Reading a minibinder interface against a DUF4358 domain-containing protein

The target, a DUF4358 domain-containing protein from Bacillota: MLKAVEQPKLMEMGADQFKESYGIDTSLLSEYTVRMPLMNVKTNEIAIFKVKDAKKIDTVKKGIVKRAEAVQKQFETYLPDQYENAKNYKIVVKGNYVLFLISESASDLEKAFTAAFDKK

The starting binder, 89 residues long: PSPRVRRLLEELIRLLYRFDSPEVRRAARRLERAVREGRSMREIALLLMKAVQAARELLRRTGRREYRRIAREIRRKHLELAREVEREQ

Predicted complex (target, then binder):
């Protein structure tokens, strides 16, 4: 899905870290994947959420915004280039899917996601 | 972690202990234990970030010049550690 866009190496976020970082009730989700760097000197993050009930999409988006703001605060005075990257995050909704992107290539990743989704 | 990654982590831990704060020192002790026990790099990286965050919050609250100097050195070592971990992948 996203392999055509160059990224730093990312790994899957564990369930405990997800709960602490996003604060989203997983009962709202059919499935989710969050990928982030191993070492916390990059803000790149790619997350896909499949929301069970479309009425709960805004609730999921609010949790994502809180995550984005926490990342921004963490890096604001630490690594300014990473802070700017995190400020330019994107949230994309397609059907019951919500995509969250922190990346220098967020527009390209959004296009790749949309293309993959529309091919169905 | 490799011996080289372990040495960088130990240097970071020593820097973190220079903050006169129970919160920072508690986070540093958790990190130190994880390194000593040979826990995964994933767990160590998370604990390191938590310790760095605690130190930076203390710096923000106090504004102390010595803490600013230490925090800059921690940032430099953190970046060096990240490069070394990436090189070894």
């Amino acid at each position: 899905m996203l392999k055509a866009v160059e990224q730093p190496k990312l790994m899957e976020m564990g369930a405990d870290q997800f709960k602490e970082s996003y604060g989203i009730d997983t009962s709202l989700l059919s499935e989710y994947t969050v990928r982030m760097p191993l070492m916390n000197v990059k803000t790149n993050e790619i997350a896909i959420f499949k929301v069970k009930d479309a009425k709960k999409i805004d609730t999921v988006k609010k949790g994502i915004v809180k995550r984005a703001e926490a990342v921004q605060k963490q890096f604001e005075t630490y690594l300014p280039d990473q802070y700017e990257n995190a400020k330019n995050y994107k949230i994309v909704v397609k059907g019951n899917y919500v995509l969250f992107l922190i990346s220098e290539s967020a527009s390209d990743l959004e296009k790749a996601f949309t293309a993959a989704f529309d091919k169905k | 972690p490799s011996p080289r990654v372990r040495r960088l982590l130990e240097e970071l831990i020593r820097l973190l202990y220079r903050f006169d704060s129970p919160e920072v020192r508690r986070a540093a002790r958790r990190l130190e234990r994880a390194v000593r026990e040979g826990r995964s790099m994933r767990e160590i990286a998370l604990l390191l970030m938590k310790a760095v965050q605690a130190a930076r919050e203390l710096l923000r609250r106090t504004g102390r010049r010595e803490y600013r100097r230490i925090a800059r050195e921690i940032r430099r070592k953190h970046l060096e550690l990240a490069r070394e971990v990436e090189r070894e992948q």

The target site combines helical D16, Q17, E20 and Q74 with loops bearing M11, L38, M39, N40, V41, T77, Y78 and L79. The binder meets it with helices 3 and 4. All structures and binding outcomes here come from computation, and none is measured. Each binder mutant is compared with the reference, the best design so far.

In the model, does K50→D tighten or loosen the complex? Prediction: Neither; it is about unchanged. K50 in helix 3 forms a salt bridge with target E20, whereas aspartate has no lasting contact. The bridge seems dispensable, and the starting design remains the reference.

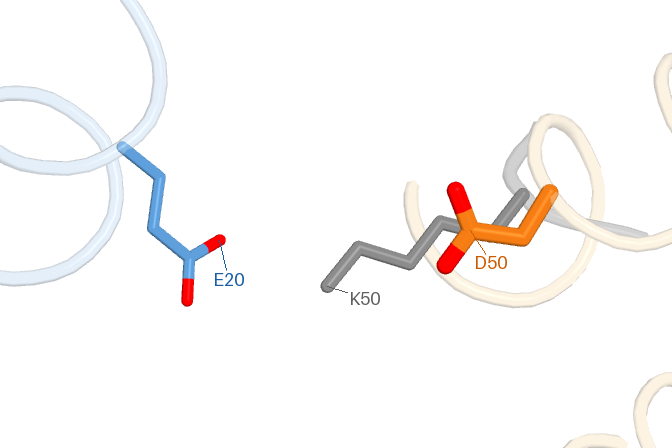
K50→D near target E20, with the old side chain gray, the new one orange and target residues blue. Each close-up shows one of several predicted models, with close polar atoms joined by dashes; the text follows the consensus of the predictions, so the two can differ.

Is predicted binding enhanced by A45→V? Prediction: No, diminished. A45 in helix 3 rests against target L38 and M39. The mutant yields no reliable pose, so crowding by the branched valine is only a guess.

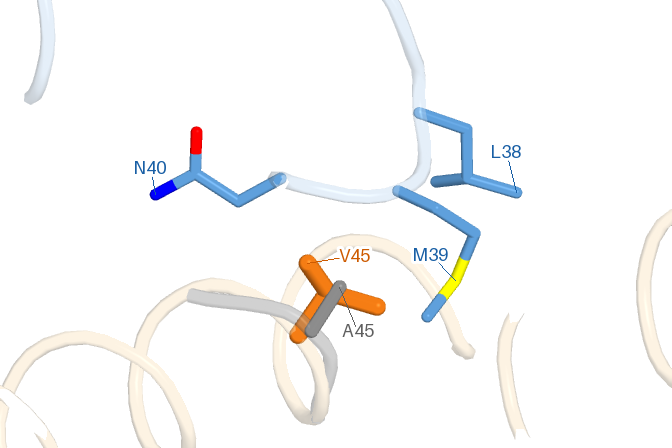
A45→V with target L38, M39 and N40.

Does modelled binding survive L46→W intact? Prediction: Yes, and it improves. Leucine in helix 3 only grazes target Q17 and N40, while tryptophan lies against target D16, Q17 and E20. Its broad ring probably covers surface that leucine cannot reach. This mutant becomes the reference.

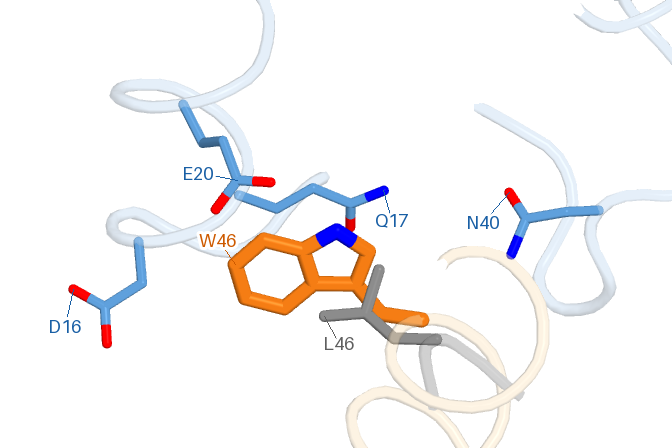
L46→W with target D16, Q17, E20 and N40.

Is W46→H predicted to be affinity-enhancing, affinity-reducing or neutral? Prediction: Affinity-reducing. Histidine hydrogen-bonds to target E20 but gives up tryptophan's packing, apparently a poor exchange even on this polar patch.

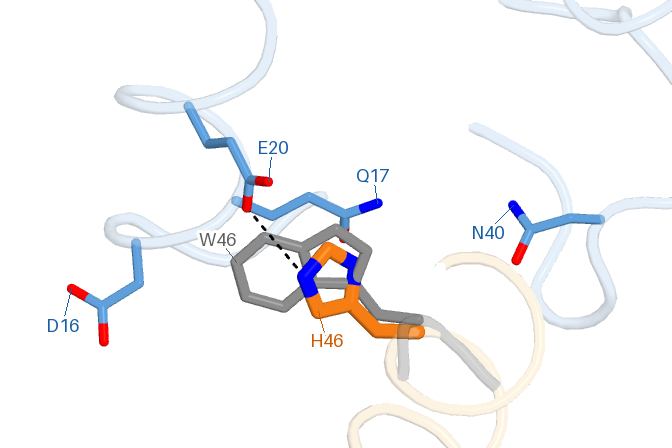
W46→H with target D16, Q17, E20 and N40.

Do M41→Q, M49→A, K50→R and R75→M together tighten or loosen the modelled complex? Prediction: They loosen it. In helix 3, Q41 only brushes target L38, A49 keeps target N40 but loses Q74, and R50 preserves the salt bridge. In helix 4, M75 still lies against target Y78 and L79 but lacks arginine's hydrogen bond to the Y78 backbone. No single mutation can be blamed.

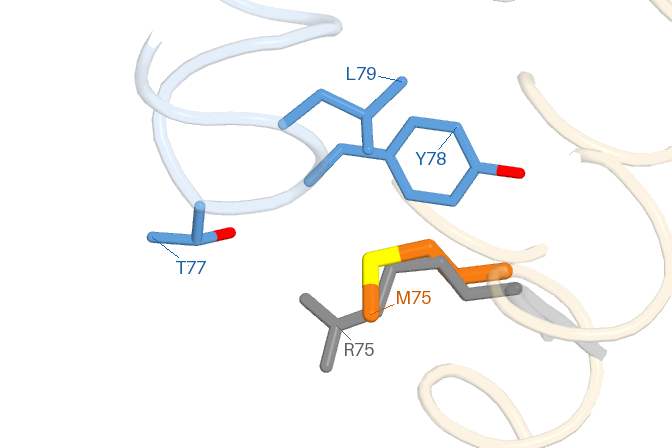
R75→M with target T77, Y78 and L79.

Is predicted binding enhanced by W46→N with R75→S? Prediction: No, diminished. Asparagine trades the ring's packing for a hydrogen bond to target N40. Serine still touches target Y78 but loses the backbone bond and target L79. Either shortening could be responsible.

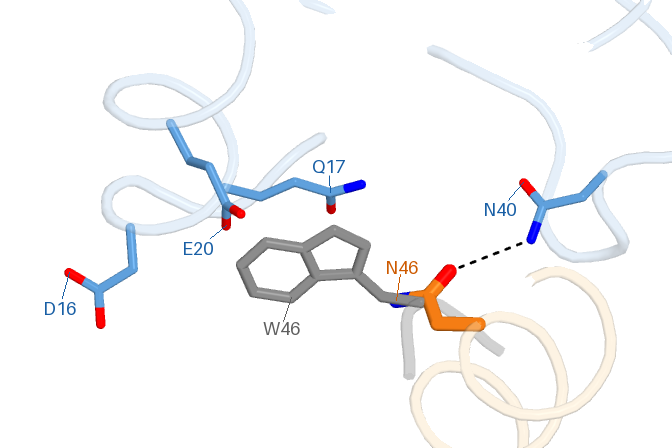
W46→N with target D16, Q17, E20 and N40.

Does modelled binding survive R75→Y intact? Prediction: No, it weakens sharply. No dependable pose emerges, so there are no new contacts to explain this. A rigid ring may be unable to copy the way arginine both lines target Y78 and L79 and bonds to the backbone.

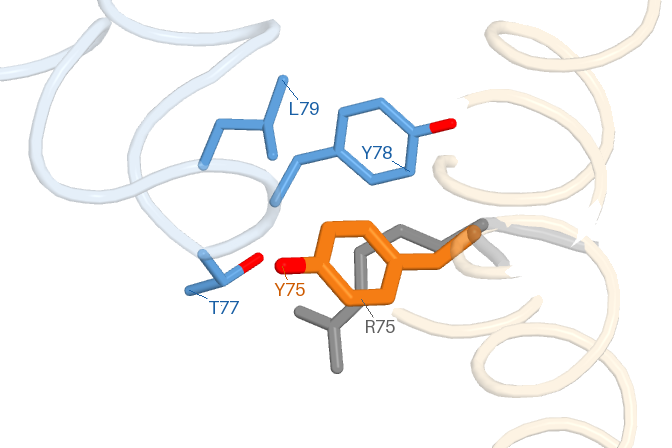
R75→Y with target T77, Y78 and L79.

Is R42→Y predicted to raise affinity, lower it or leave it alone? Prediction: It raises affinity. Arginine in helix 3 hydrogen-bonds to the backbone of target E12. Tyrosine instead nestles against target M11 and M36 and hydrogen-bonds to target Q17 and the G14 backbone. A ring with a polar tip seems to suit this mixed surface. Y42 joins the reference.

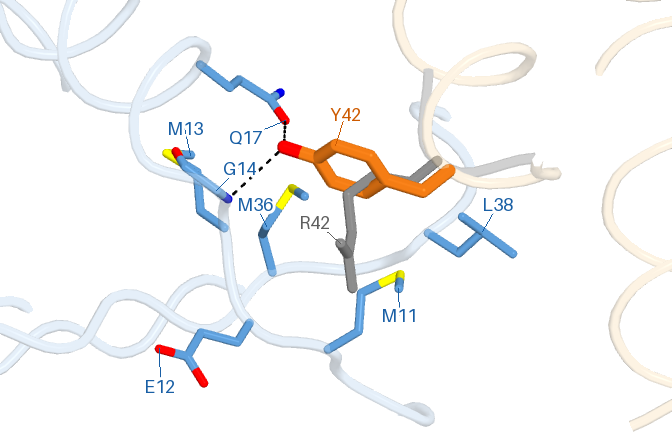
R42→Y with target M11, E12, G14, Q17 and M36.

In the model, do R56→M and Q89→S tighten or loosen the complex? Prediction: They tighten it. Methionine in helix 3 gives up arginine's hydrogen bonds to target T77 and packs against target T77 and Y78. Residue 89, at the binder's tail, only skims the target before and after. Nonpolar contact at 56 may help, but its effect is not isolated. Both mutations are kept.

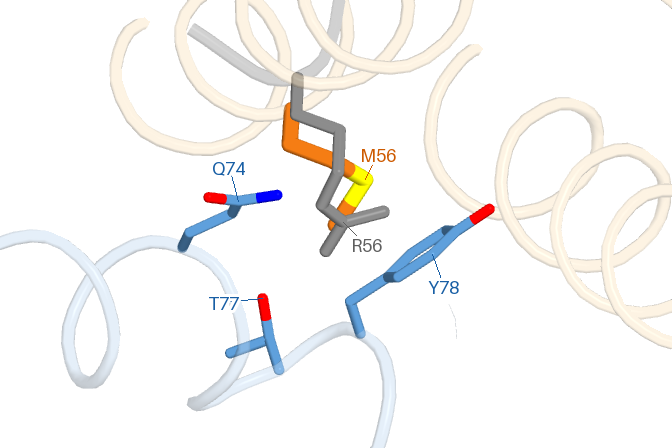
R56→M with target Q74, T77 and Y78.

Is predicted binding enhanced by W46→S with H78→Y? Prediction: No, greatly diminished. The mutations remove the tryptophan ring and a helix 4 histidine that touches target V41 and hydrogen-bonds to target Y78. The model finds no trustworthy pose, leaving each mutation's share unclear.

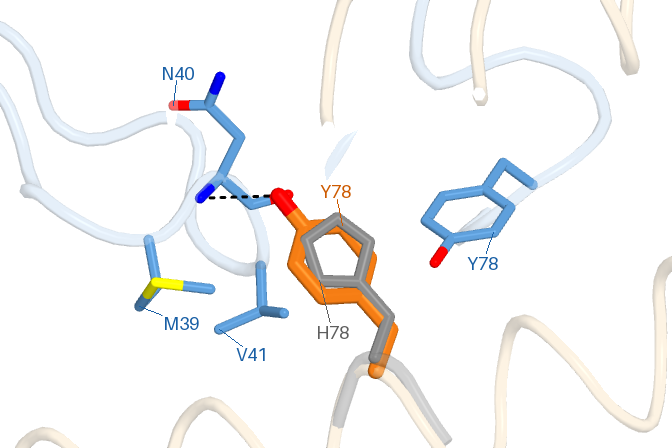
Binder H78→Y with target M39, N40, V41 and Y78.

Does modelled binding survive V5→I, E11→A, M49→A and R60→T intact? Prediction: Yes, and it improves. Positions 5 and 11, in helix 1, make no lasting target contact, and A49 touches target N40 as methionine did. T60 in helix 3 removes a positive charge near target K73, plausibly easing repulsion. M49→A also appeared in a mutant predicted to be weaker, and no mutation here earns individual credit. All four enter the reference.

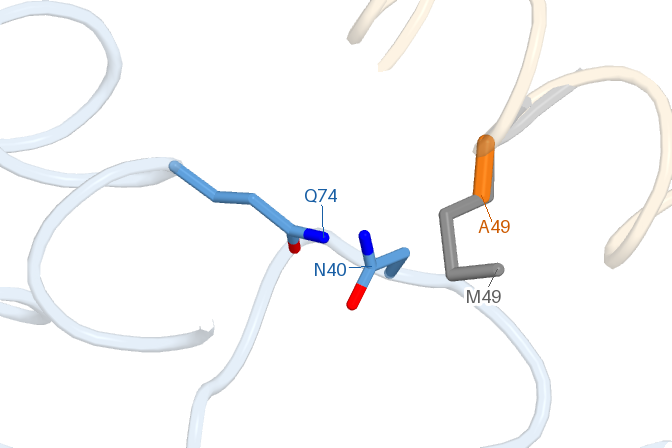
M49→A with target N40 and Q74.

Is W46→M predicted to be affinity-enhancing, affinity-reducing or neutral? Prediction: Affinity-reducing. Methionine just grazes target Q17, leaving D16 and E20 uncovered. Hydrophobicity alone seems insufficient without the ring's breadth.

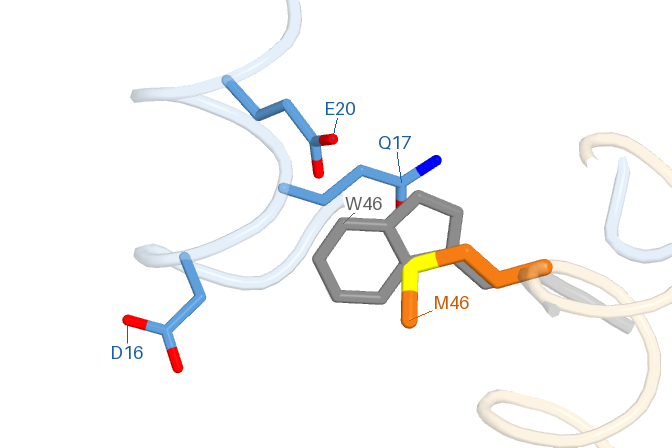
W46→M with target D16, Q17 and E20.

Do Y42→F and L79→Y tighten or loosen the modelled complex? Prediction: They loosen it greatly. Phenylalanine, lacking the hydroxyl, loses tyrosine's hydrogen bonds and moves from target M11 and M36 to Q17 and L38. In helix 4, Y79 keeps target V41 and adds target L79. The missing hydroxyl is a plausible cause, though the added bulk at 79 may also matter.

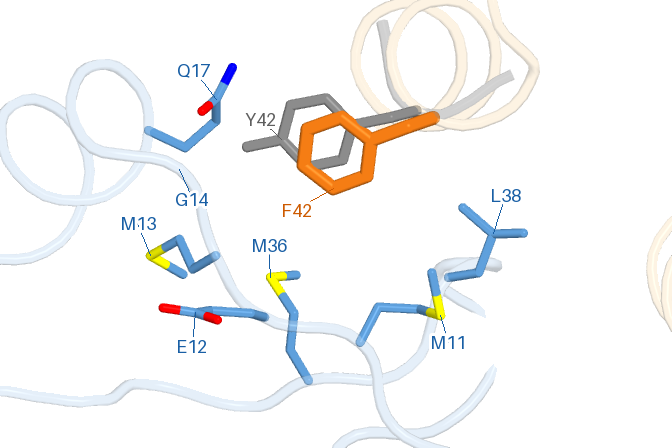
Y42→F with target M11, G14, Q17, M36 and L38.

Is predicted binding enhanced by M41→V? Prediction: No, diminished. Methionine lightly touches target L38 and M39, while valine packs against L38, so the contacts do not explain the loss. Valine's poorer fit to a helical backbone might contribute.

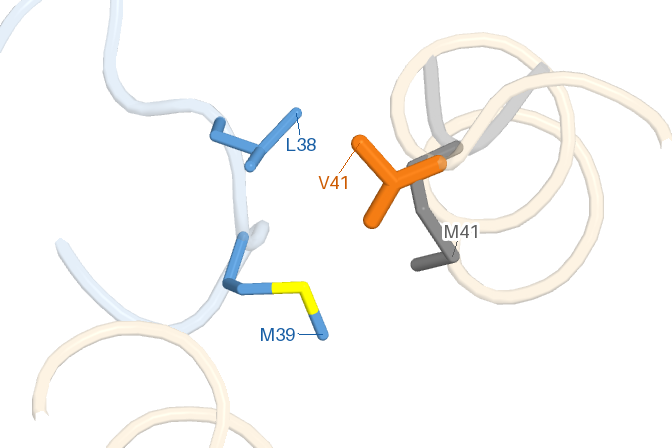
M41→V with target L38 and M39.

Does modelled binding survive Q53→L with I74→Y intact? Prediction: No, it weakens severely. Leucine in helix 3 still touches target Q74 but cannot make glutamine's hydrogen bond. Position 74 in helix 4 only skims target Y78 either way. Binder Y42 also loses target M11, and W46 loses target D16, so the damage may extend beyond the missing bond.

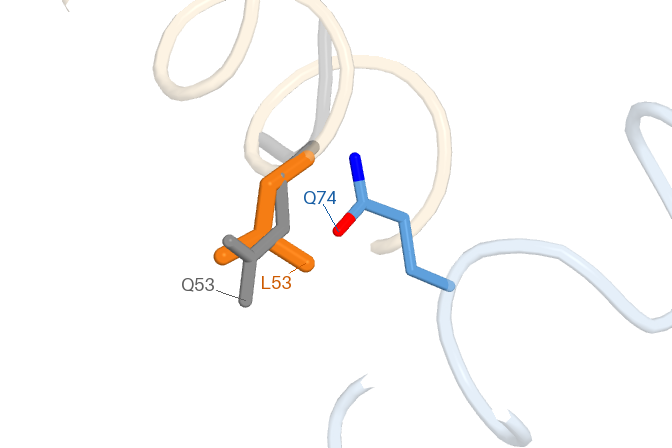
Q53→L with target Q74.

Is W46→L with A49→Q predicted to raise affinity, lower it or leave it alone? Prediction: It lowers affinity. Leucine keeps only target Q17 from the tryptophan's patch, and Q49 touches target N40 just as alanine does. Losing the ring is the likelier cause, given the earlier single mutants at 46.

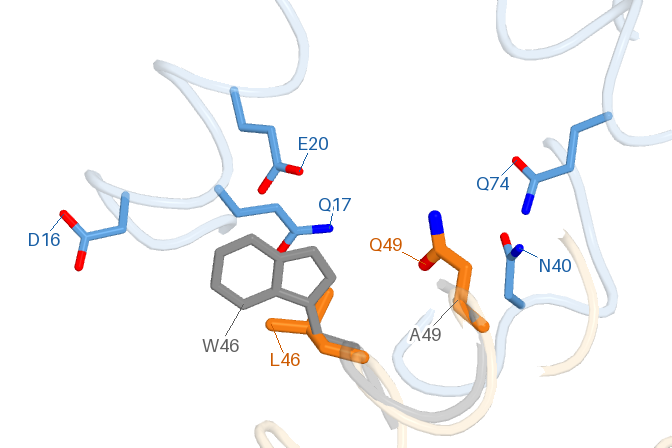
W46→L and A49→Q with target D16, Q17, E20, N40 and Q74.

In the model, does Y42→K tighten or loosen the complex? Prediction: It loosens the complex. Lysine touches target M11 and L38 and bonds to the E12 backbone, as the original arginine did, but loses target G14, Q17 and M36. A flexible, charged chain appears to serve this spot less well than tyrosine.

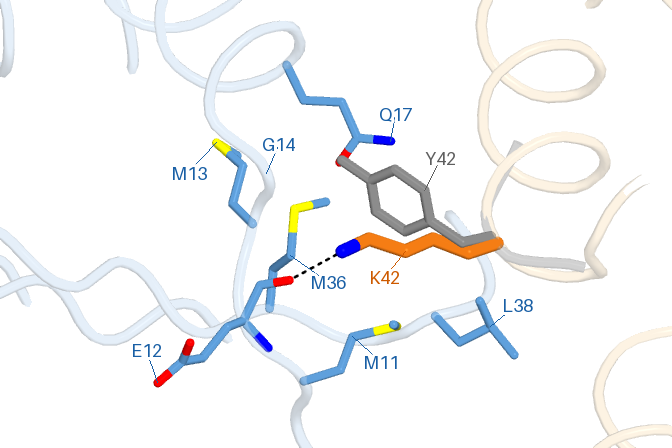
Y42→K with target M11, E12, G14, Q17, M36 and L38.

The best design carries V5→I, E11→A, R42→Y, L46→W, M49→A, R56→M, R60→T and Q89→S. It is predicted to bind far better than the start, and its modelled interface is confident.

Its sequence: PSPRIRRLLEALIRLLYRFDSPEVRRAARRLERAVREGRSMYEIAWLLAKAVQAAMELLTRTGRREYRRIAREIRRKHLELAREVERES

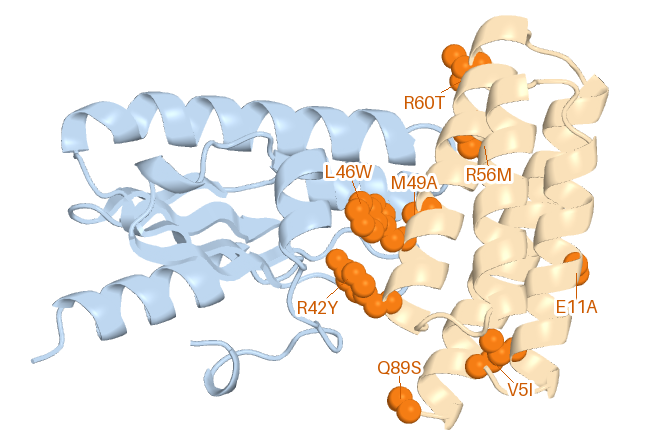
The final complex, with the target pale blue, the binder pale orange and side chains that differ from the start as orange spheres.

The predictions most clearly favor two aromatic residues in helix 3: tyrosine at 42, combining packing on target M11 and M36 with hydrogen bonds to G14 and Q17, and tryptophan at 46, spanning target D16, Q17 and E20. They also favor keeping alanine at 45 beside target L38, methionine at 41, and arginine at 75 along target Y78 and L79.

Support for binder Q53 and H78, which hydrogen-bond to target Q74 and Y78 respectively, comes only from combined mutants, as does that for M56 and an uncharged residue 60. Binder V52 against target Y78, L79 against target V41, and L81, A82 and V85 around target M39 supply nonpolar packing, though none is tested alone. The salt bridge from binder K50 appears optional. The predictions advise against smaller side chains at 46, lysine or arginine at 42, valine at 41 or 45, and tyrosine at 75.